Interviewer: What surface does this nanobody cover on its target, transcription initiation factor TFB from Natrinema?

The target sequence, possibly a single domain, is: MNVELELPAQPIAATDRILRLATELEVPDHVRRRALELAQRACERGLTIGCRPSGVAAGCLYLAAQRVGLCLSQQRIADIASTSPNTLRSRRDELLEIDT

The starting nanobody is: QVQLQESGGGLVQAGGSLRLSCAASAALFSSANMGWYRQAPGKERAAAAAARRNGGTGAADSVKGRFTISRDNAKNTVYLQMNSLKPEDTAVYYCAAILFNGRVTYYWGQGTQVTVSS

This is the structural model for those sequences.
């Protein structure tokens, strides 16, 4: 049983923010896809409820980029996302437990 | 030792309302994001609403607009106001405290039954 996972264009609130960030930061497609997977997984675990979508998106993109050695500035991501580096780091730390 | 205690569950007719309460120990409440999860018969436990330590609140899409979470820091208590209840909302509702300390740790209450009759 082989099911191809397609990330939809999407019910989770962070999706459009991740897509915008990925475009502006010109990240590779697999980084964008991984960031969307992290957001979906966090949403399924109830970890994004009560978070602003911009902070979730910033944390997801930063962690996905970090895992493949893409060195992006926390401040730059936060500025583009209209959030803060502190918020980005908080979401990143929460995501670490679900990033397998 | 009981660190979270739910109350307010019961039987209610469809279209009705209930308000759930969860009292937490001061130490846990001050450190945790608080949430409500529910488990319907034969289903996995799923998040319904959360009130984060920093003041952010929200509800899952399935109950958005009907359920509202609030957090009273002076009483170390979170509330879940459930309006426009439907039979599919029938579940055991669990209060949760969620800590991030290098790992995600969930503390669970004992649960309170909510039954919505047609």
């Amino acid at each position: 049983m082989n099911v191809e996972l397609e990330l939809p264009a999407q019910p989770i609130a962070a999706t459009d923010r991740i897509l915008r960030l990925a475009t502006e930061l010109e990240v590779p497609d697999h980084v964008r896809r991984r960031a969307l997977e992290l957001a979906q997984r966090a949403c399924e675990r109830g970890l994004t409820i009560g978070c602003r979508p911009s902070g979730v998106a910033a944390g997801c993109l930063y962690l996905a980029a970090q895992r493949v050695g893409l060195c992006l500035s926390q401040q730059r991501i936060a500025d583009i996302a209209s959030t803060s580096p502190n918020t980005l780091r908080s979401r990143r730390d929460e995501l670490l437990e679900i990033d397998t | 030792q009981v660190q979270l205690q739910e109350s307010g569950g019961g039987l209610v007719q469809a279209g009705g309302s209930l308000r759930l309460s969860c009292a937490a120990s001061a130490a846990l409440f001050s450190s945790a994001n608080m949430g409500w999860y529910r488990q319907a018969p034969g289903k996995e436990r799923a998040a319904a609403a959360a009130a984060r330590r920093n003041g952010g609140t929200g509800a899952a899409d399935s109950v958005k607009g009907r359920f509202t979470i609030s957090r009273d820091n002076a009483k170390n208590t979170v509330y879940l106001q459930m309006n426009s209840l439907k039979p599919e909302d029938t579940a055991v509702y669990y209060c949760a405290a969620i800590l991030f300390n290098g790992r995600v740790t969930y503390y669970w209450g004992q649960g309170t039954q909510v039954t919505v009759s047609s």

Designer: It covers a loop running from Gly46 to Cys51 and nearby helical residues, including Arg45, Glu94 and Glu97. The binder meets them with CDR2, CDR3 and framework Tyr37. Numbering runs sequentially along each chain and follows no antibody scheme. All structures and binding changes here are computed from predicted interfaces, not measured.

Interviewer: In CDR3, Tyr106 hydrogen-bonds to the backbone of target Arg45. What does p.Tyr106Asp do?

Designer: It is predicted to weaken binding greatly, and the mutant has no reliable placement. A small, charged side chain is probably a poor substitute for a ring near target Leu47.

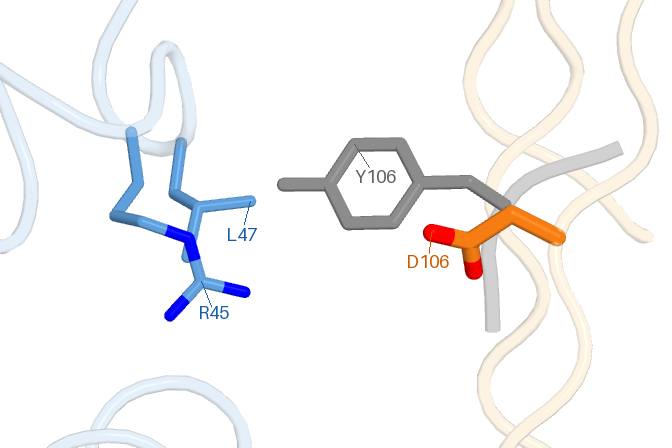
The p.Tyr106Asp mutant overlaid on the parent pose, with the old side chain gray, the new one orange, and target Arg45 and Leu47 blue. The close-ups each come from a single predicted structure, whose polar contacts are dashed; a bond that most other predictions lack is treated as absent in the text.

Interviewer: Phe100, also in CDR3, rests against target Leu47 and Glu94. How does p.Phe100Val fare?

Designer: It is predicted to bind far worse, with an uncertain pose. Valine is hydrophobic but may be too short to fill the ring's place.

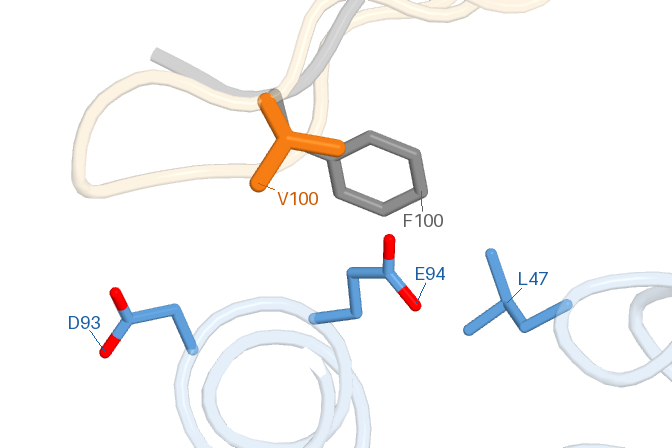
The p.Phe100Val edit beside target Leu47, Asp93 and Glu94.

Interviewer: And p.Phe100Asn, replacing the same ring?

Designer: That is a predicted loss, though milder than with valine. No dependable pose emerges. Lost ring packing is a plausible cause, but hydrophobicity alone cannot explain why polar asparagine costs less.

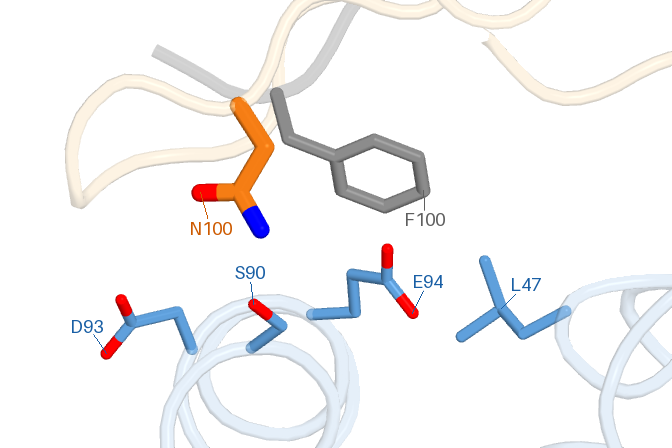
The p.Phe100Asn edit with target Leu47, Ser90, Asp93 and Glu94.

Interviewer: Asn54 in CDR2 has no consistent partner on the target. What about p.Asn54Asp?

Designer: Predicted binding is stronger, and this mutant becomes the parent sequence, the basis for further edits. Asp54 forms a salt bridge with target Arg91. Its negative charge may also ease repulsion between that arginine and binder Arg52.

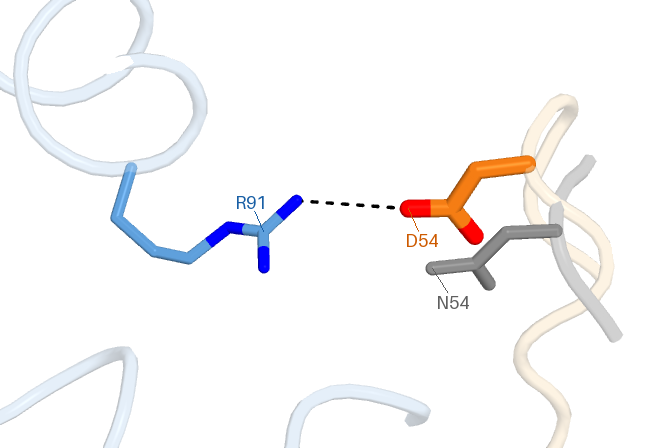
The p.Asn54Asp edit near target Arg91.

Interviewer: Gly58 in CDR2 grazes target Ile49 and Gly50. What happens with p.Gly58Tyr?

Designer: The mutant scores far below the parent sequence and cannot be placed with confidence. There is probably no room for a ring so near the target loop.

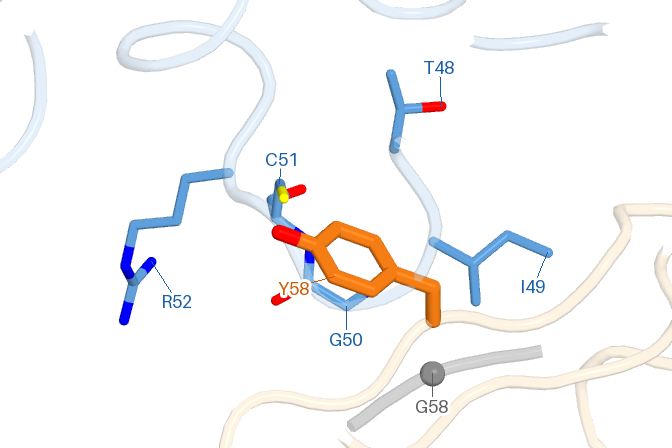
The p.Gly58Tyr mutant overlaid on the parent pose, with target residues Thr48 through Arg52.

Interviewer: Nearby Gly56 just brushes target Gly50. How about p.Gly56Lys?

Designer: The predicted loss is large, and the binding pose is unclear. Lysine may crowd the site, or CDR2 may need a backbone shape that glycine adopts easily.

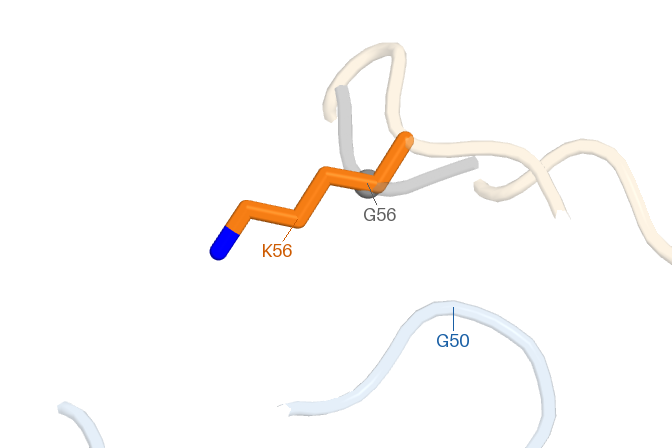
The p.Gly56Lys edit beside target Gly50.

Interviewer: In the current parent sequence, Phe100 lies against target Leu47, Glu94 and Glu97. What does p.Phe100Leu give?

Designer: Weaker predicted binding. Leu100 keeps only the Glu94 contact. Binder Ile98 and Val104 also come away from target Leu47, and binder Gly102 loses its backbone hydrogen bond to Glu97. The ring seems to help position its CDR3 neighbors.

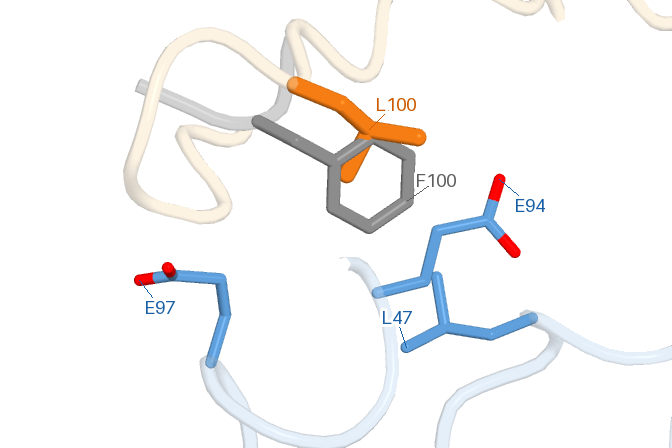
The p.Phe100Leu edit among target Leu47, Glu94 and Glu97.

Interviewer: Binder Tyr106 still bonds to the backbone of target Arg45. What if p.Tyr106Phe removes its hydroxyl?

Designer: The mutant is predicted to bind better, and the edit is carried forward. Phe106 only skims target Arg45 and Leu47, while binder Val104 gains contact with target Ile98. Taken with the aspartate mutant, this suggests that the ring matters more than the hydrogen bond.

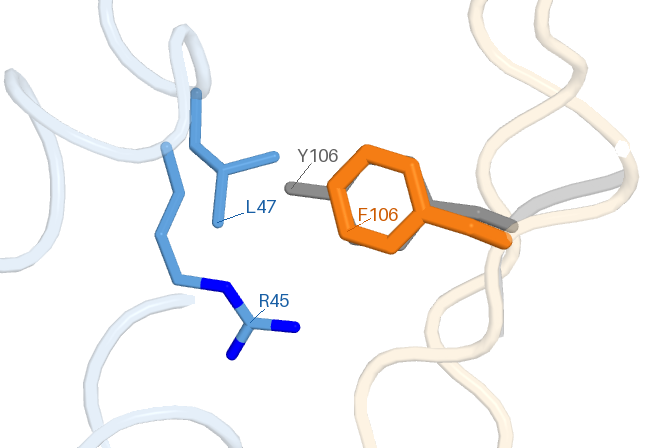
The p.Tyr106Phe edit beside target Arg45 and Leu47.

Interviewer: Val104 in CDR3 now nestles among target Arg45, Leu47, Glu97 and Ile98. How does p.Val104Gly compare?

Designer: Predicted binding is much weaker. Gly104 offers only a backbone hydrogen bond to Glu97. Removing the side chain probably leaves the target's nonpolar patch at Leu47 and Ile98 less covered.

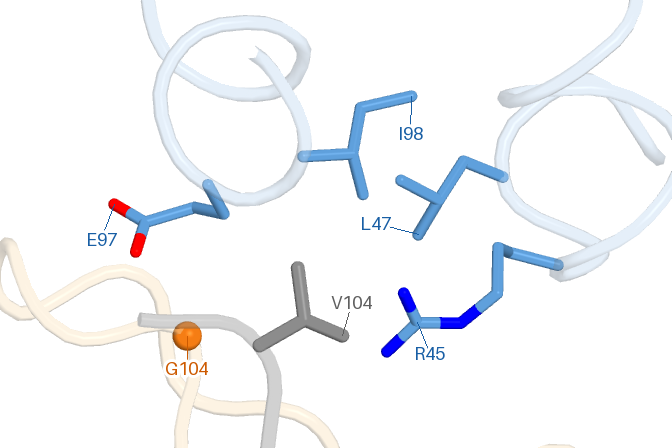
The p.Val104Gly edit with target Arg45, Leu47, Glu97 and Ile98.

Interviewer: What about p.Phe100Trp, enlarging the ring that meets target Leu47, Glu94 and Glu97?

Designer: It scores below the parent sequence. Trp100 keeps those contacts and adds a hydrogen bond to the Glu94 backbone. However, binder Asn101 and Gly102 lose their backbone bonds to Glu97, and Val104 leaves Leu47. The larger ring apparently unsettles the rest of CDR3.

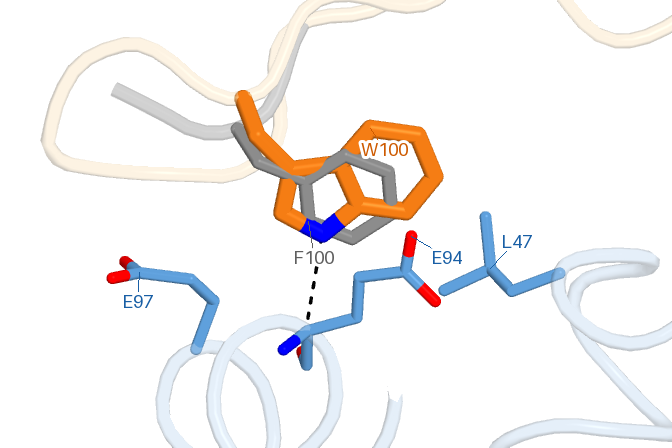
The p.Phe100Trp edit among target Leu47, Glu94 and Glu97.

Interviewer: Arg103 in CDR3 makes only glancing contact with target Glu97. What follows from p.Arg103Leu?

Designer: A large predicted loss. The Leu103 backbone bonds to Glu97, but binder Val104 loses contact with target Ile98. Arginine's positive charge may suit this acidic stretch, though the contacts hardly explain so large a drop.

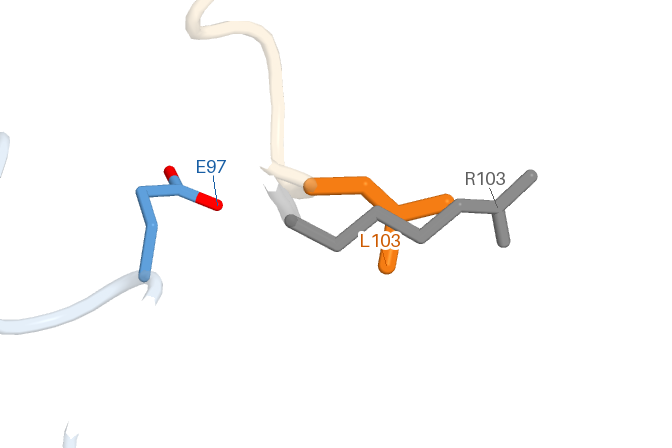
The p.Arg103Leu edit near target Glu97.

Interviewer: And p.Phe100Glu, at the ring touching target Leu47, Glu94 and Glu97?

Designer: It is predicted to bind much worse, with no trustworthy pose. The edit likely both sacrifices packing and brings a negative charge close to the target's glutamates.

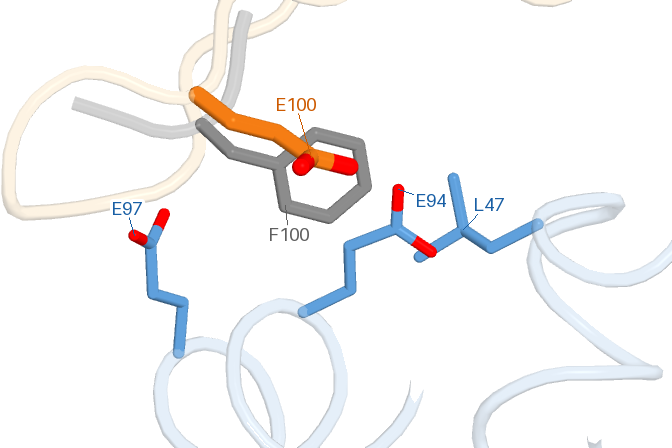
The p.Phe100Glu mutant overlaid on the parent pose, with target Leu47, Glu94 and Glu97.

Interviewer: What if p.Phe100Gly removes that same side chain altogether?

Designer: That is predicted to weaken binding sharply, again leaving the placement uncertain. Glycine has no side chain to set against target Leu47 and may make CDR3 more flexible.

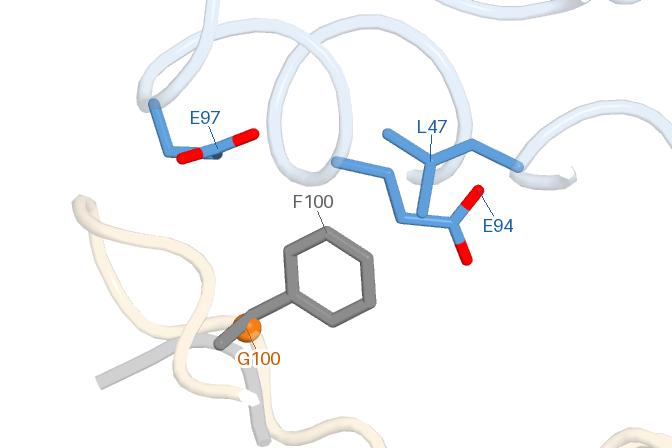
The p.Phe100Gly edit with target Leu47, Glu94 and Glu97.

Interviewer: Asn101 in CDR3 bonds through its backbone to target Glu97. How does p.Asn101Ser fare?

Designer: Predicted binding is essentially unchanged, so the parent sequence keeps asparagine. Ser101 makes the same bond, while binder Val104 trades its packing against Glu97 for a backbone hydrogen bond. A contact made by the backbone can presumably tolerate either small, neutral side chain.

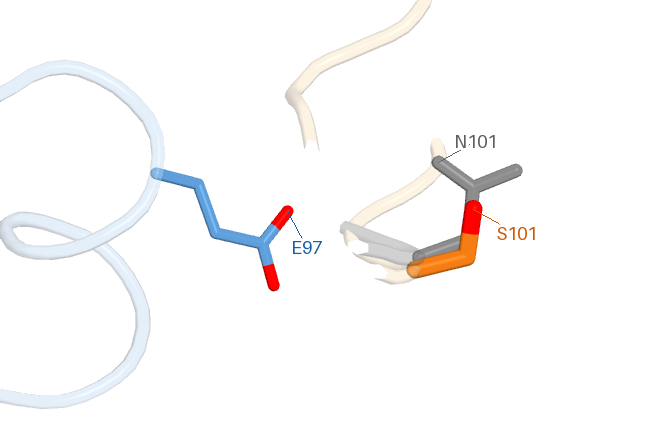
The p.Asn101Ser edit beside target Glu97.

Interviewer: Its neighbor Gly102 also uses its backbone to bond to target Glu97. What does p.Gly102Thr do?

Designer: This mutant scores far below the parent sequence. Thr102 scarcely reaches Glu97, binder Asn101 loses its bond there, and Val104 parts from target Ile98. A branched residue probably distorts a turn that glycine allows.

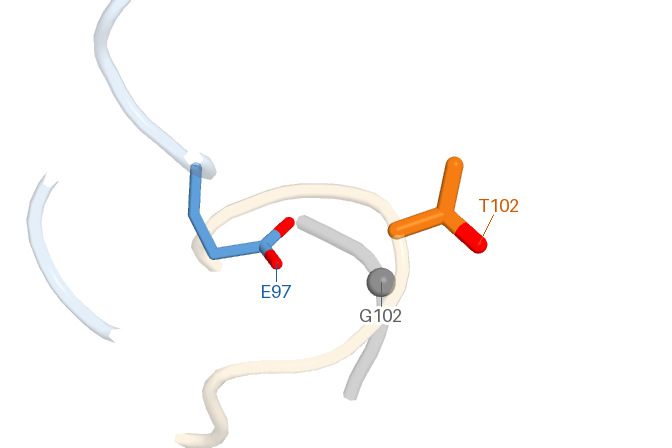
The p.Gly102Thr edit near target Glu97.

Interviewer: Binder Asp54 has its salt bridge to target Arg91. What is the effect of p.Asp54Asn?

Designer: The mutant is predicted to bind worse, so aspartate stays. Asn54 makes only faint contact with Arg91. Since the two side chains are similar in size, the reversal points to charge as the useful feature.

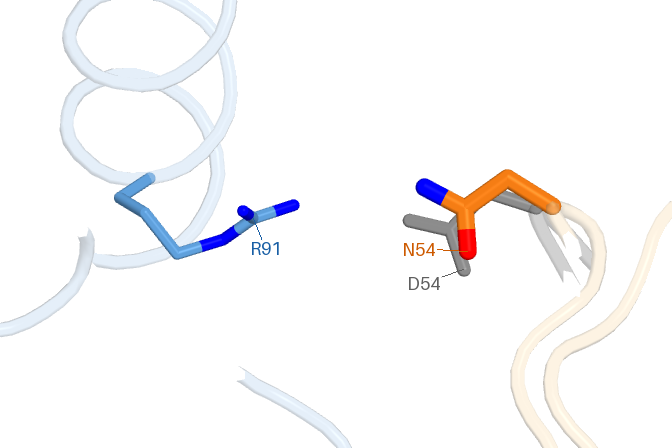
The p.Asp54Asn edit beside target Arg91.

Interviewer: Binder Val104 sits against target Arg45, Leu47, Glu97 and Ile98. How about p.Val104Leu?

Designer: It brings a predicted gain and joins the parent sequence. Yet the only clear contact of Leu104 is a backbone hydrogen bond to Glu97, just as with glycine. Extra nonpolar bulk may help, but the contacts do not explain the gain.

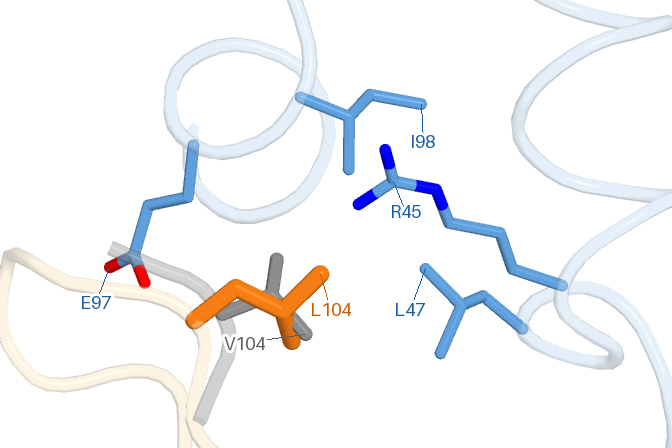
The p.Val104Leu edit with target Arg45, Leu47, Glu97 and Ile98.

Interviewer: Binder Arg52 in CDR2 bonds to the backbone of target Leu47, lies along Gly50 and Cys51, and forms a salt bridge with Glu94, while sitting near positively charged Arg91. What about p.Arg52Tyr?

Designer: Predicted binding is far weaker, and no convincing pose appears. Tyrosine cannot form the salt bridge and probably fits the loop poorly, which would outweigh any relief from repulsion.

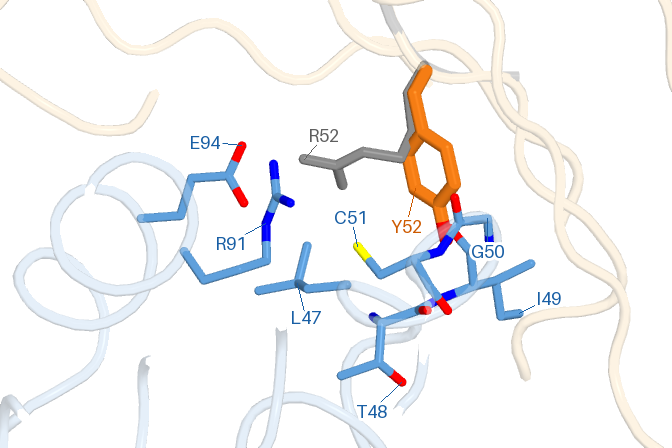
The p.Arg52Tyr mutant overlaid on the parent pose, with target Leu47 through Cys51, Arg91 and Glu94.

Interviewer: Binder Asn101 retains its backbone bond to target Glu97. How does p.Asn101Glu turn out?

Designer: It is predicted to weaken binding. Glu101 has no lasting contact with the target. Unlike neutral serine, it is probably repelled by Glu97.

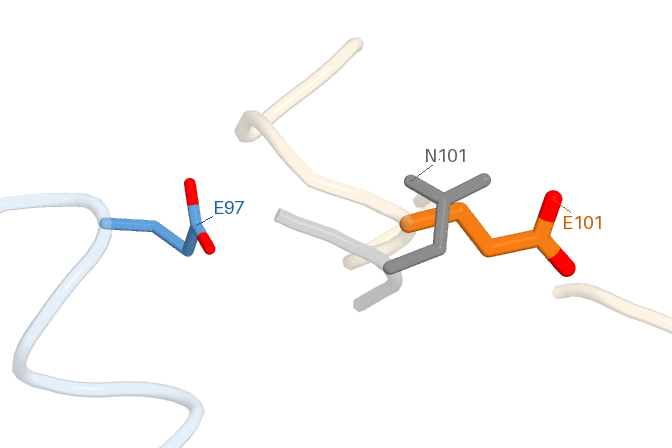
The p.Asn101Glu edit near target Glu97.

Interviewer: Which design comes out best overall?

Designer: The one carrying p.Asn54Asp, p.Tyr106Phe and p.Val104Leu. It is predicted to bind far better than the starting nanobody, with moderate confidence in the modelled interface.

Its sequence is: QVQLQESGGGLVQAGGSLRLSCAASAALFSSANMGWYRQAPGKERAAAAAARRDGGTGAADSVKGRFTISRDNAKNTVYLQMNSLKPEDTAVYYCAAILFNGRLTFYWGQGTQVTVSS

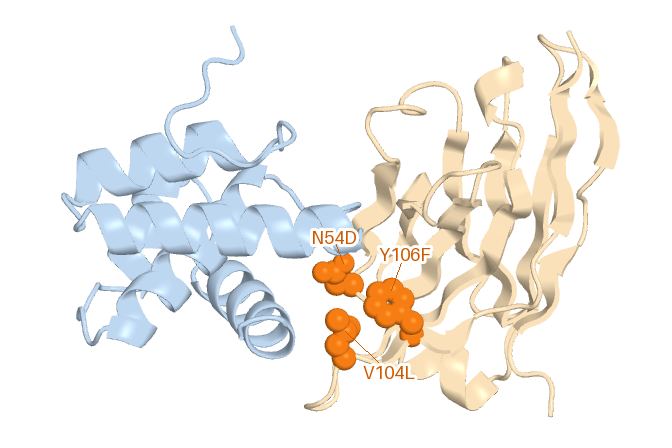
The whole final complex, with the target pale blue, the binder pale orange, and binder Asp54, Leu104 and Phe106 as orange spheres.

Interviewer: So what does this target want from a binder?

Designer: In CDR2, the predictions favor complementary charges: Arg52 along the target loop and paired with Glu94, and Asp54 facing target Arg91. Binder Ala50 rests on target Ile49 and framework Tyr37 bonds to the Arg45 backbone, though no edit tests either.

In CDR3, they favor phenylalanine at 100, covering target Leu47 alongside binder Ile98. Every replacement tried at 100, smaller or larger, scores lower. The backbone from 101 to 104 bonds to target Glu97 and does best with a small neutral residue at 101, glycine at 102, arginine at 103 and leucine at 104. Position 106 prefers a ring and needs no hydroxyl.

The predictions argue against bulky replacements for binder Gly56 and Gly58, branching at 102, acidic residues at 100, 101 or 106, losing the arginine at 52 or 103, and stripping the side chain from 100 or 104.